A single tyrosine gives this site its character: an aromatic ring with a polar edge, set among leucines and threonines on a helical surface. The target was the C-terminal domain-containing protein of tubulin-specific chaperone D from *Daphnia pulex*, and the binder was a minibinder of 93 residues. All structures and binding effects described here were computed, not measured in a laboratory.

Target sequence: MKVMRLDTYRKAVITGLVSSIGSLTESLVKSSSAPFMSYLRQLVAENKLDELNLVTRDILNVFQENLNSVRLMPYIFNFLGHLLSSGCLDSVFKSMSRSLLTLIRTEMTNGGKPLKLLISPVDLYCHLLRGDQVTFAKSIIHLLNLLVNRFPRVRKITTTKLYETLLTLTDISPSLANHQDHGHSQRH

Starting binder sequence: MSDEEVQKAISKLAQAFLDKIDKKEDSNEDADFEIDDDFEKAMIIISKHPGFKKILLKVFESLEKNPDKPREDFIEILLDALKEFKEELKKED

The tyrosine is target Y163. In the starting model it met L57, F60, E61 and E64 of the binder's helix 3. Nearby, target L144, L147, L162 and L166 extended the greasy surface, while R105, K138, N145, R150 and R155 supplied charge and polarity around it. The binder covered this surface with four helices and the loops between them. Each trial below altered the best design so far, called the parent.

## Trial 1: I35->K

I35 sat in the loop before helix 2, where it lay against target I141 and H142. Predicted binding was unchanged by the replacement, and the parent was kept. K35 made no lasting contact with the target. Nearby, binder E34 formed a salt bridge with target R105 as E40 lost its own. That exchange of charge pairs may have offset the lost greasy contact.

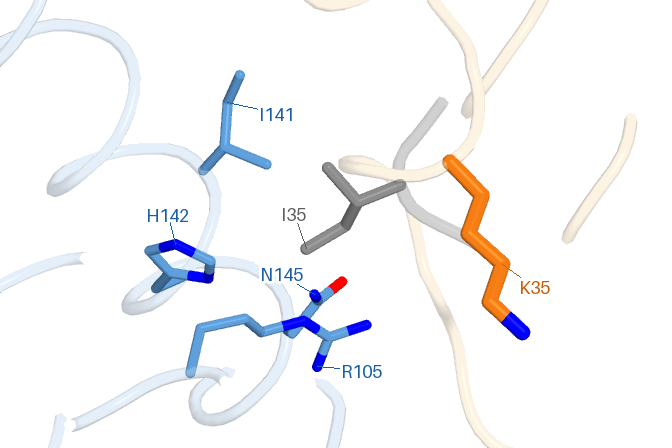
I35->K in close-up, with the old side chain in gray, the new one in orange and target residues R105, I141, H142 and N145 in blue. Dashes in these pictures mark polar contacts in a single prediction; the description keeps to bonds found in a majority of the models.

## Trial 2: D68->W/I75->M

D68, in the loop before helix 4, formed a salt bridge with target K156; I75, on helix 4, rested against target V148. Together the two replacements came out level with the parent in the prediction, so neither was carried forward. W68 lay across target P152, R153 and K156, and M75 kept its contact with V148. The broad indole probably exchanged a charge pair for surface contact, with no net gain expected.

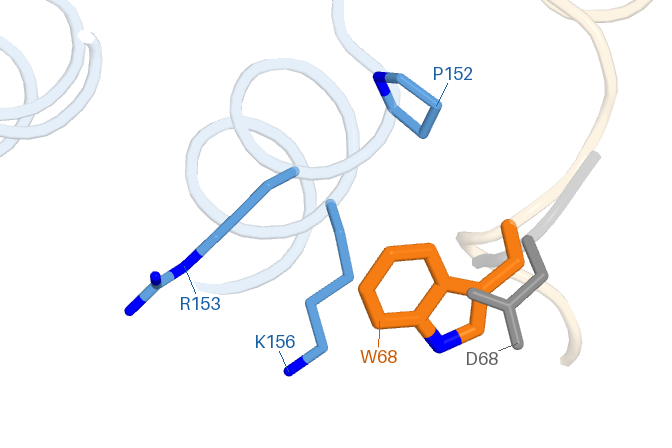
D68->W beside target residues P152, R153 and K156.

## Trial 3: E61->V

E61, on helix 3, lay against target Y163. Its replacement by valine was computed to be neutral, and the parent stayed in place. V61 kept only a slight contact with Y163, as might be expected of a shorter side chain. Elsewhere, F17 gained target V148 and D30 gained R150, while K53, L57 and F60 each lost a contact.

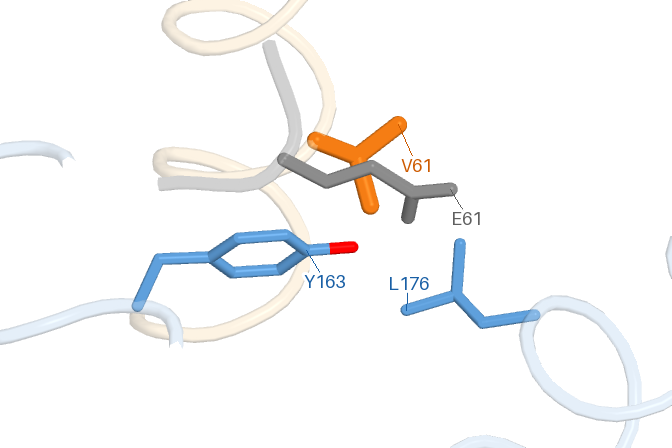
E61->V, shown with target residues Y163 and L176.

## Trial 4: F33->R

F33 belonged to the loop leading into helix 2. Its ring lay against target N145, and its backbone made a hydrogen bond to the same residue. The replacement was expected neither to help nor to hurt, and F33 remained in the parent. R33 left N145 and only grazed target T109. Two contacts from helix 3 also disappeared, F52 with I140 and L57 with L166. The contacts do not explain why these losses carried no predicted cost.

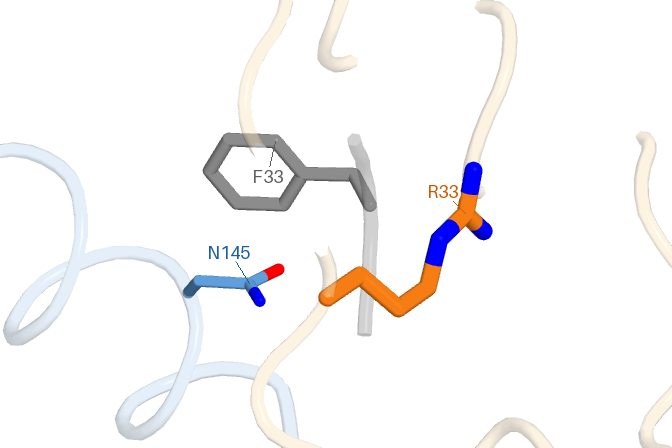
F33->R near target N145, with the old binder laid onto the new pose.

## Trial 5: F17->V/R71->K

F17, on helix 1, packed against target L144. R71, on helix 4, used its side chain to hydrogen-bond the backbone of target V148 and also lay against that residue. Predicted binding was reduced by the pair, and the parent was retained. V17 lost touch with the target, while K71 still met V148 and reached R155 but no longer made the hydrogen bond. Valine was probably too short to replace the phenylalanine contact, though the pair leaves the share of each replacement unknown.

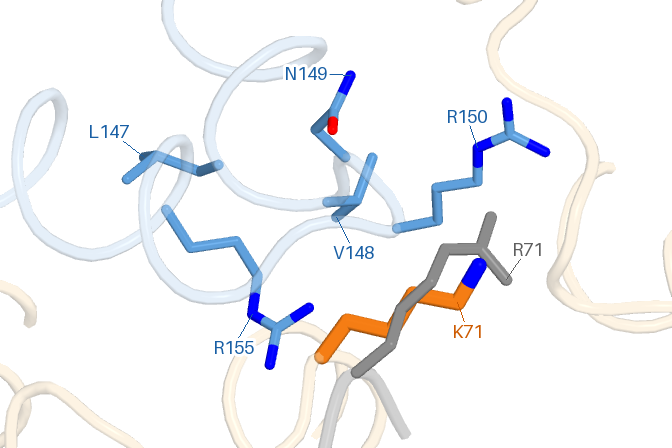
R71->K among target residues L147, V148, N149, R150 and R155.

## Trial 6: D32->S

D32, in the loop before helix 2, touched target N145. With serine there, the design was predicted to bind about as well as the parent, which went forward as it was. S32 made no lasting contact, but binder I35 moved onto N145, and F17 exchanged L144 for V148. The shorter serine probably fell out of reach, with I35 covering part of the gap.

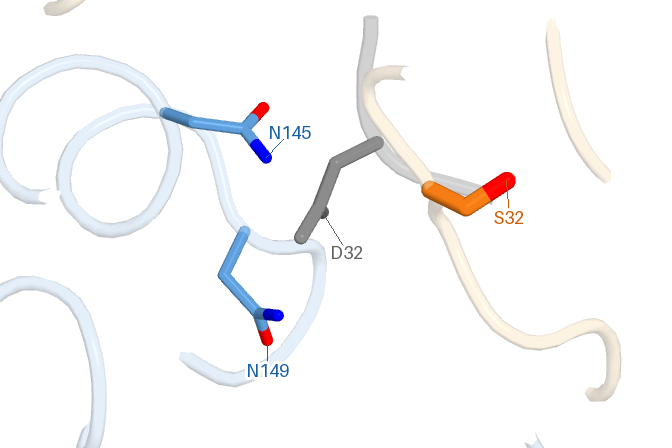
D32->S near target residues N145 and N149.

## Trial 7: E40->N

E40, on helix 2, formed salt bridges with target R105 and K138 and lay against K138 and I141. Affinity was expected to stay the same after the replacement, and E40 was kept. N40 had only faint contact with K138 and I141. Asparagine carries no charge, so both salt bridges were gone; the contacts do not show what made up for them.

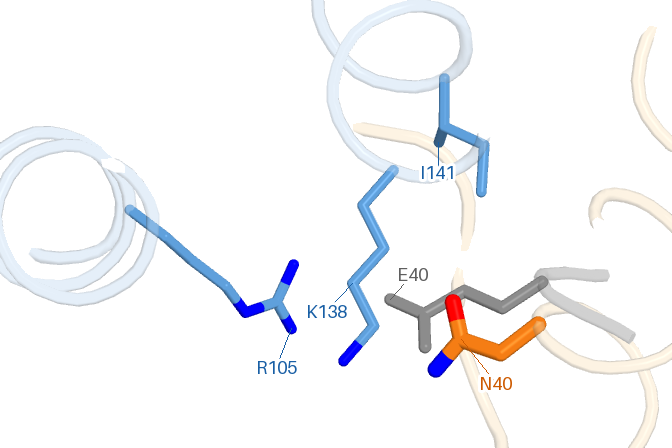
E40->N with target residues R105, K138 and I141.

## Trial 8: P50->L/P70->L

P50 lay in the loop between helices 2 and 3 and had no lasting contact with the target. P70, in the loop before helix 4, only brushed target R155. The double replacement was computed to be highly unfavorable, far behind the parent, which was kept. The model gave no reliable placement for the variant, so its contacts cannot be read. Losing two rigid prolines may have loosened the loops, but this remains a guess, and the two effects cannot be separated.

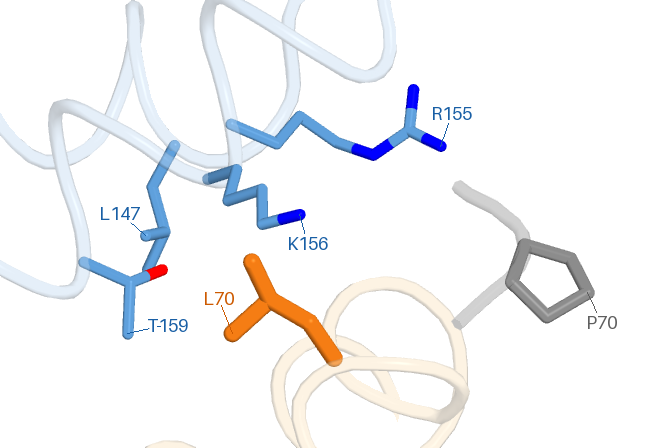
P70->L near target residues L147, R155, K156 and T159, with the variant laid onto the earlier design's pose.

## Trial 9: P70->V/R71->N

P70 again had its slight contact with target R155, and R71 its side-chain hydrogen bond to the backbone of V148. This pair came out behind in the prediction, and neither replacement was kept. V70 gained contact with target R155 and T159, while N71 hydrogen-bonded R155 and left V148. Asparagine is much shorter than arginine, which may explain the lost V148 contact. More contact at position 70 did not rescue the pair, and the blame cannot be divided.

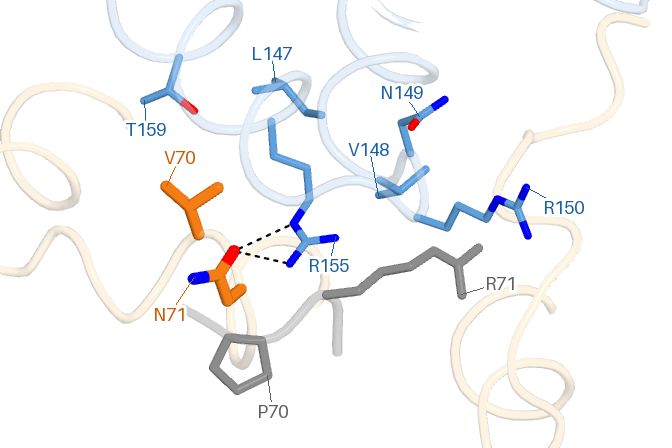
P70->V and R71->N among target residues L147, V148, N149, R150, R155 and T159.

## Trial 10: D32->T

D32 was replaced again, this time by threonine; in the parent it still touched target N145. The prediction showed no meaningful difference, and D32 stayed. T32 kept the N145 contact. Binder I35 also reached N145 and gained a backbone hydrogen bond to target R105, while E40 lost I141. Threonine, small and polar, apparently suited the asparagine about as well as aspartate did.

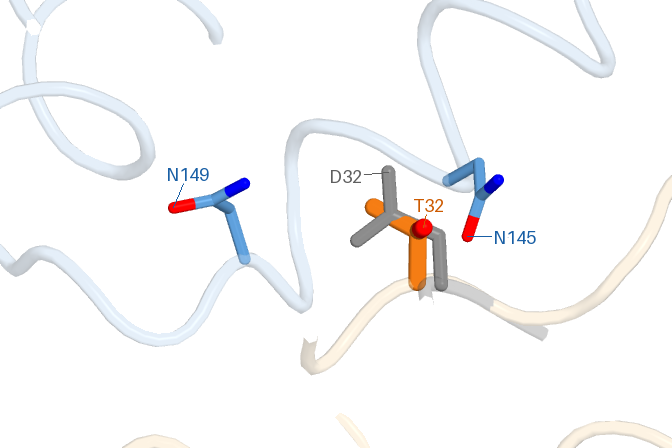
D32->T near target residues N145 and N149.

## Trial 11: N28->I

N28, in the long loop after helix 1, had a marginal contact with target R150. Its replacement was computed to be neither favorable nor unfavorable, and the parent was unchanged. I28 made no lasting contact, while F17 gained V148. A greasy side chain has little to offer a charged arginine, but there was little contact to lose.

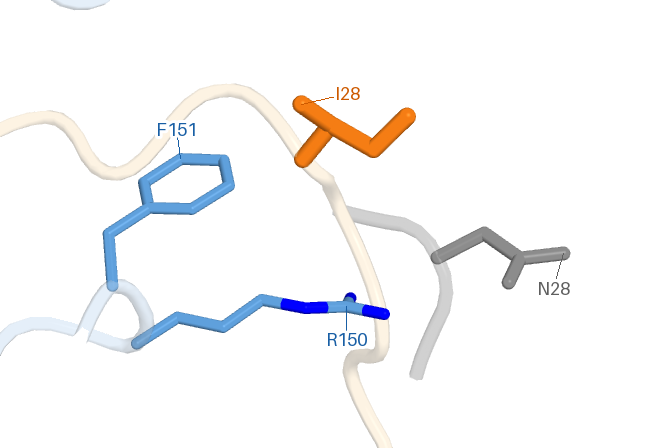
N28->I near target residues R150 and F151, with the old binder laid onto the new pose.

## Trial 12: S47->T

S47, on helix 2, hydrogen-bonded target Q133 and lay against F136. Threonine in its place was expected to enhance affinity, and this design became the new parent. T47 kept both contacts and added target I140. The extra methyl group probably filled greasy space while the hydroxyl preserved the polar contact. Elsewhere, L13 gained L144, F17 gained V148 and L63 gained T159, whereas I35, E40 and M43 each gave up a contact.

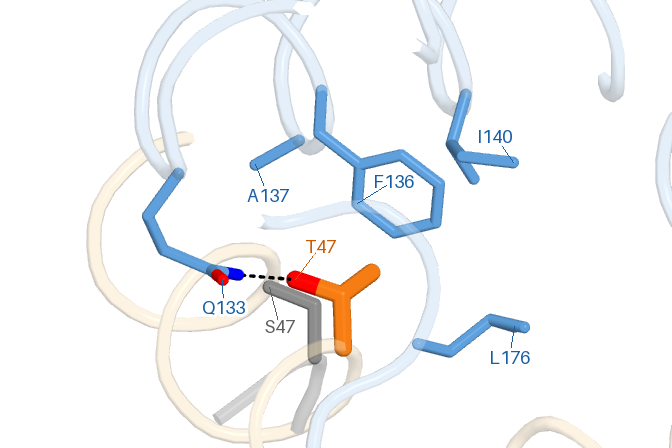
S47->T with target residues Q133, F136, A137, I140 and L176.

## Trial 13: N28->D

With T47 now in the parent, N28 was replaced once more, by aspartate; its contact with target R150 was still slight. Predicted binding held steady, and N28 was kept. D28 made a hydrogen bond to R150 through its backbone, not its new side chain. Farther away, K53 formed a salt bridge with target D171 and touched I172. The contacts do not explain why these additions brought no predicted gain.

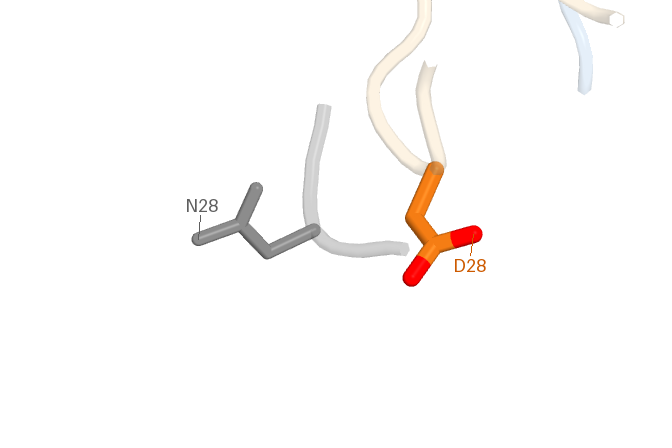
N28->D, with the old binder laid onto the new pose and no target residue close enough to be drawn.

## Trial 14: F60->L/P67->L

F60, on helix 3, sat among target L147, T159, L162, Y163 and L166. P67, in the loop that follows, lay against K156. The double replacement came out ahead in the prediction, and both changes were carried forward. L60 met the same five residues as the phenylalanine, and L67 kept K156 while adding T159. Leucine's flexible, greasy side chain may suit this surface, but the trial does not show which replacement mattered.

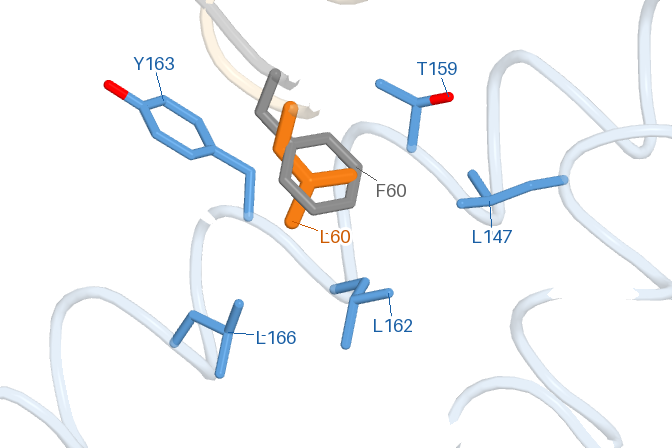
F60->L among target residues L147, T159, L162, Y163 and L166.

## Trial 15: I35->M

In the current parent, I35 touched target I141. Methionine was predicted to perform on a par with it, so I35 remained. M35 kept I141 and added K138. Its longer, flexible side chain plausibly explains the wider reach, yet the added contact brought no predicted benefit.

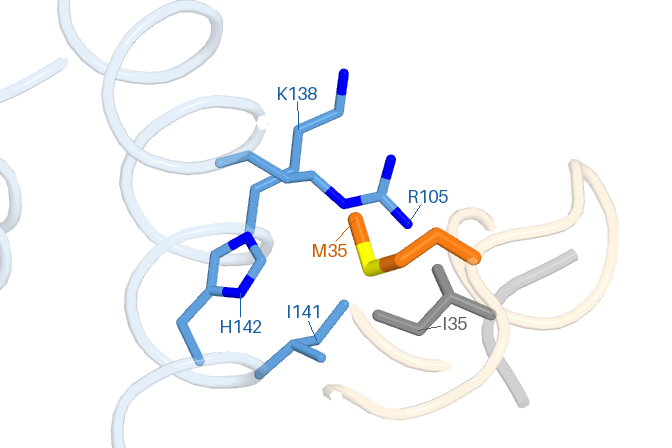
I35->M near target residues R105, K138, I141 and H142.

## Trial 16: F17->L/K48->R

F17 now lay against both L144 and V148 of the target, and K48, on helix 2, against Q133. The pair made no appreciable difference to predicted affinity, and the parent was left alone. L17 kept V148 but lost L144, while R48 held its place on Q133. Leucine is smaller than phenylalanine, which probably accounts for the narrower contact.

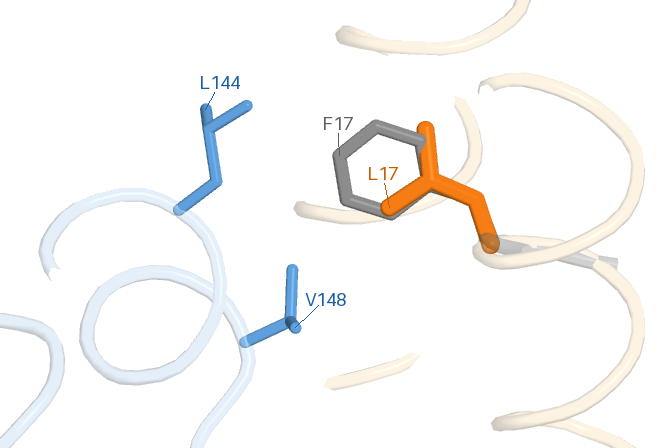
F17->L with target residues L144 and V148.

## Trial 17: S27->G/E64->M

S27, in the loop after helix 1, only skimmed target R150. E64, on helix 3, touched T159 and Y163 and hydrogen-bonded T160. Together the replacements were expected to leave affinity where it was, and neither was adopted. G27 had no lasting contact. M64 lay against T159, T160 and Y163, without the hydrogen bond. Methionine probably offset lost polarity with greasy contact, while binder E29 gained a salt bridge with R150 as N28 lost its backbone hydrogen bond there.

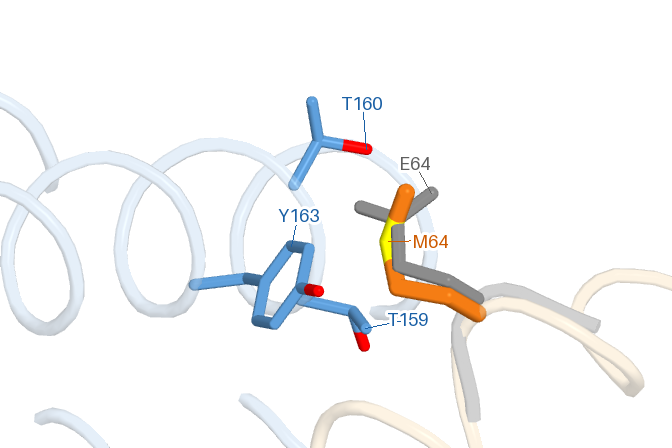
E64->M with target residues T159, T160 and Y163.

## The best design and what the target wants

The best design was the parent set in trial 14, carrying S47->T, F60->L and P67->L. It was predicted to bind far better than the starting design.

Final binder sequence: MSDEEVQKAISKLAQAFLDKIDKKEDSNEDADFEIDDDFEKAMIIITKHPGFKKILLKVLESLEKNLDKPREDFIEILLDALKEFKEELKKED

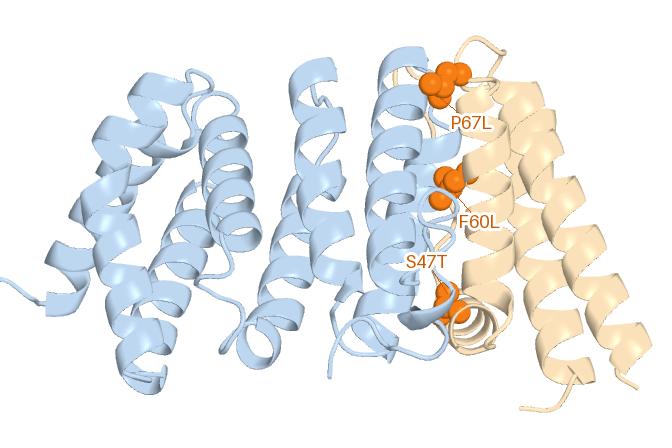
The whole final complex, with the target in pale blue, the binder in pale orange and the side chains that differ from the start as orange spheres.

The predictions favored a greasy core with polar contacts at its rim. On helix 3, L56, L57 and L60 served the surface around target Y163 and L166, and L67 extended it to K156 and T159. Leucine at 60 and 67 was favored only as a pair. At position 47, the clearest single lesson was a small side chain with both a hydroxyl and a methyl group, able to serve Q133 and the greasy residues F136 and I140 together.

Position 17 appeared to want a sizeable greasy side chain: leucine was tolerated alongside K48->R, while valine appeared in a losing pair. At position 71, arginine remained the safest choice, since lysine and asparagine both belonged to pairs predicted to be worse. P70 was also best left alone, as both pairs that replaced it fell behind, though neither isolates its effect.

Other positions were more forgiving. Position 35 accepted lysine or methionine, 32 serine or threonine, and 28 isoleucine or aspartate, all without a clear predicted change. Even the charge of E40 proved dispensable in the prediction. The broader caution is that added contacts alone did not ensure a predicted gain; those worth seeking matched the target's chemistry without disturbing the loops or the R71 contact with V148.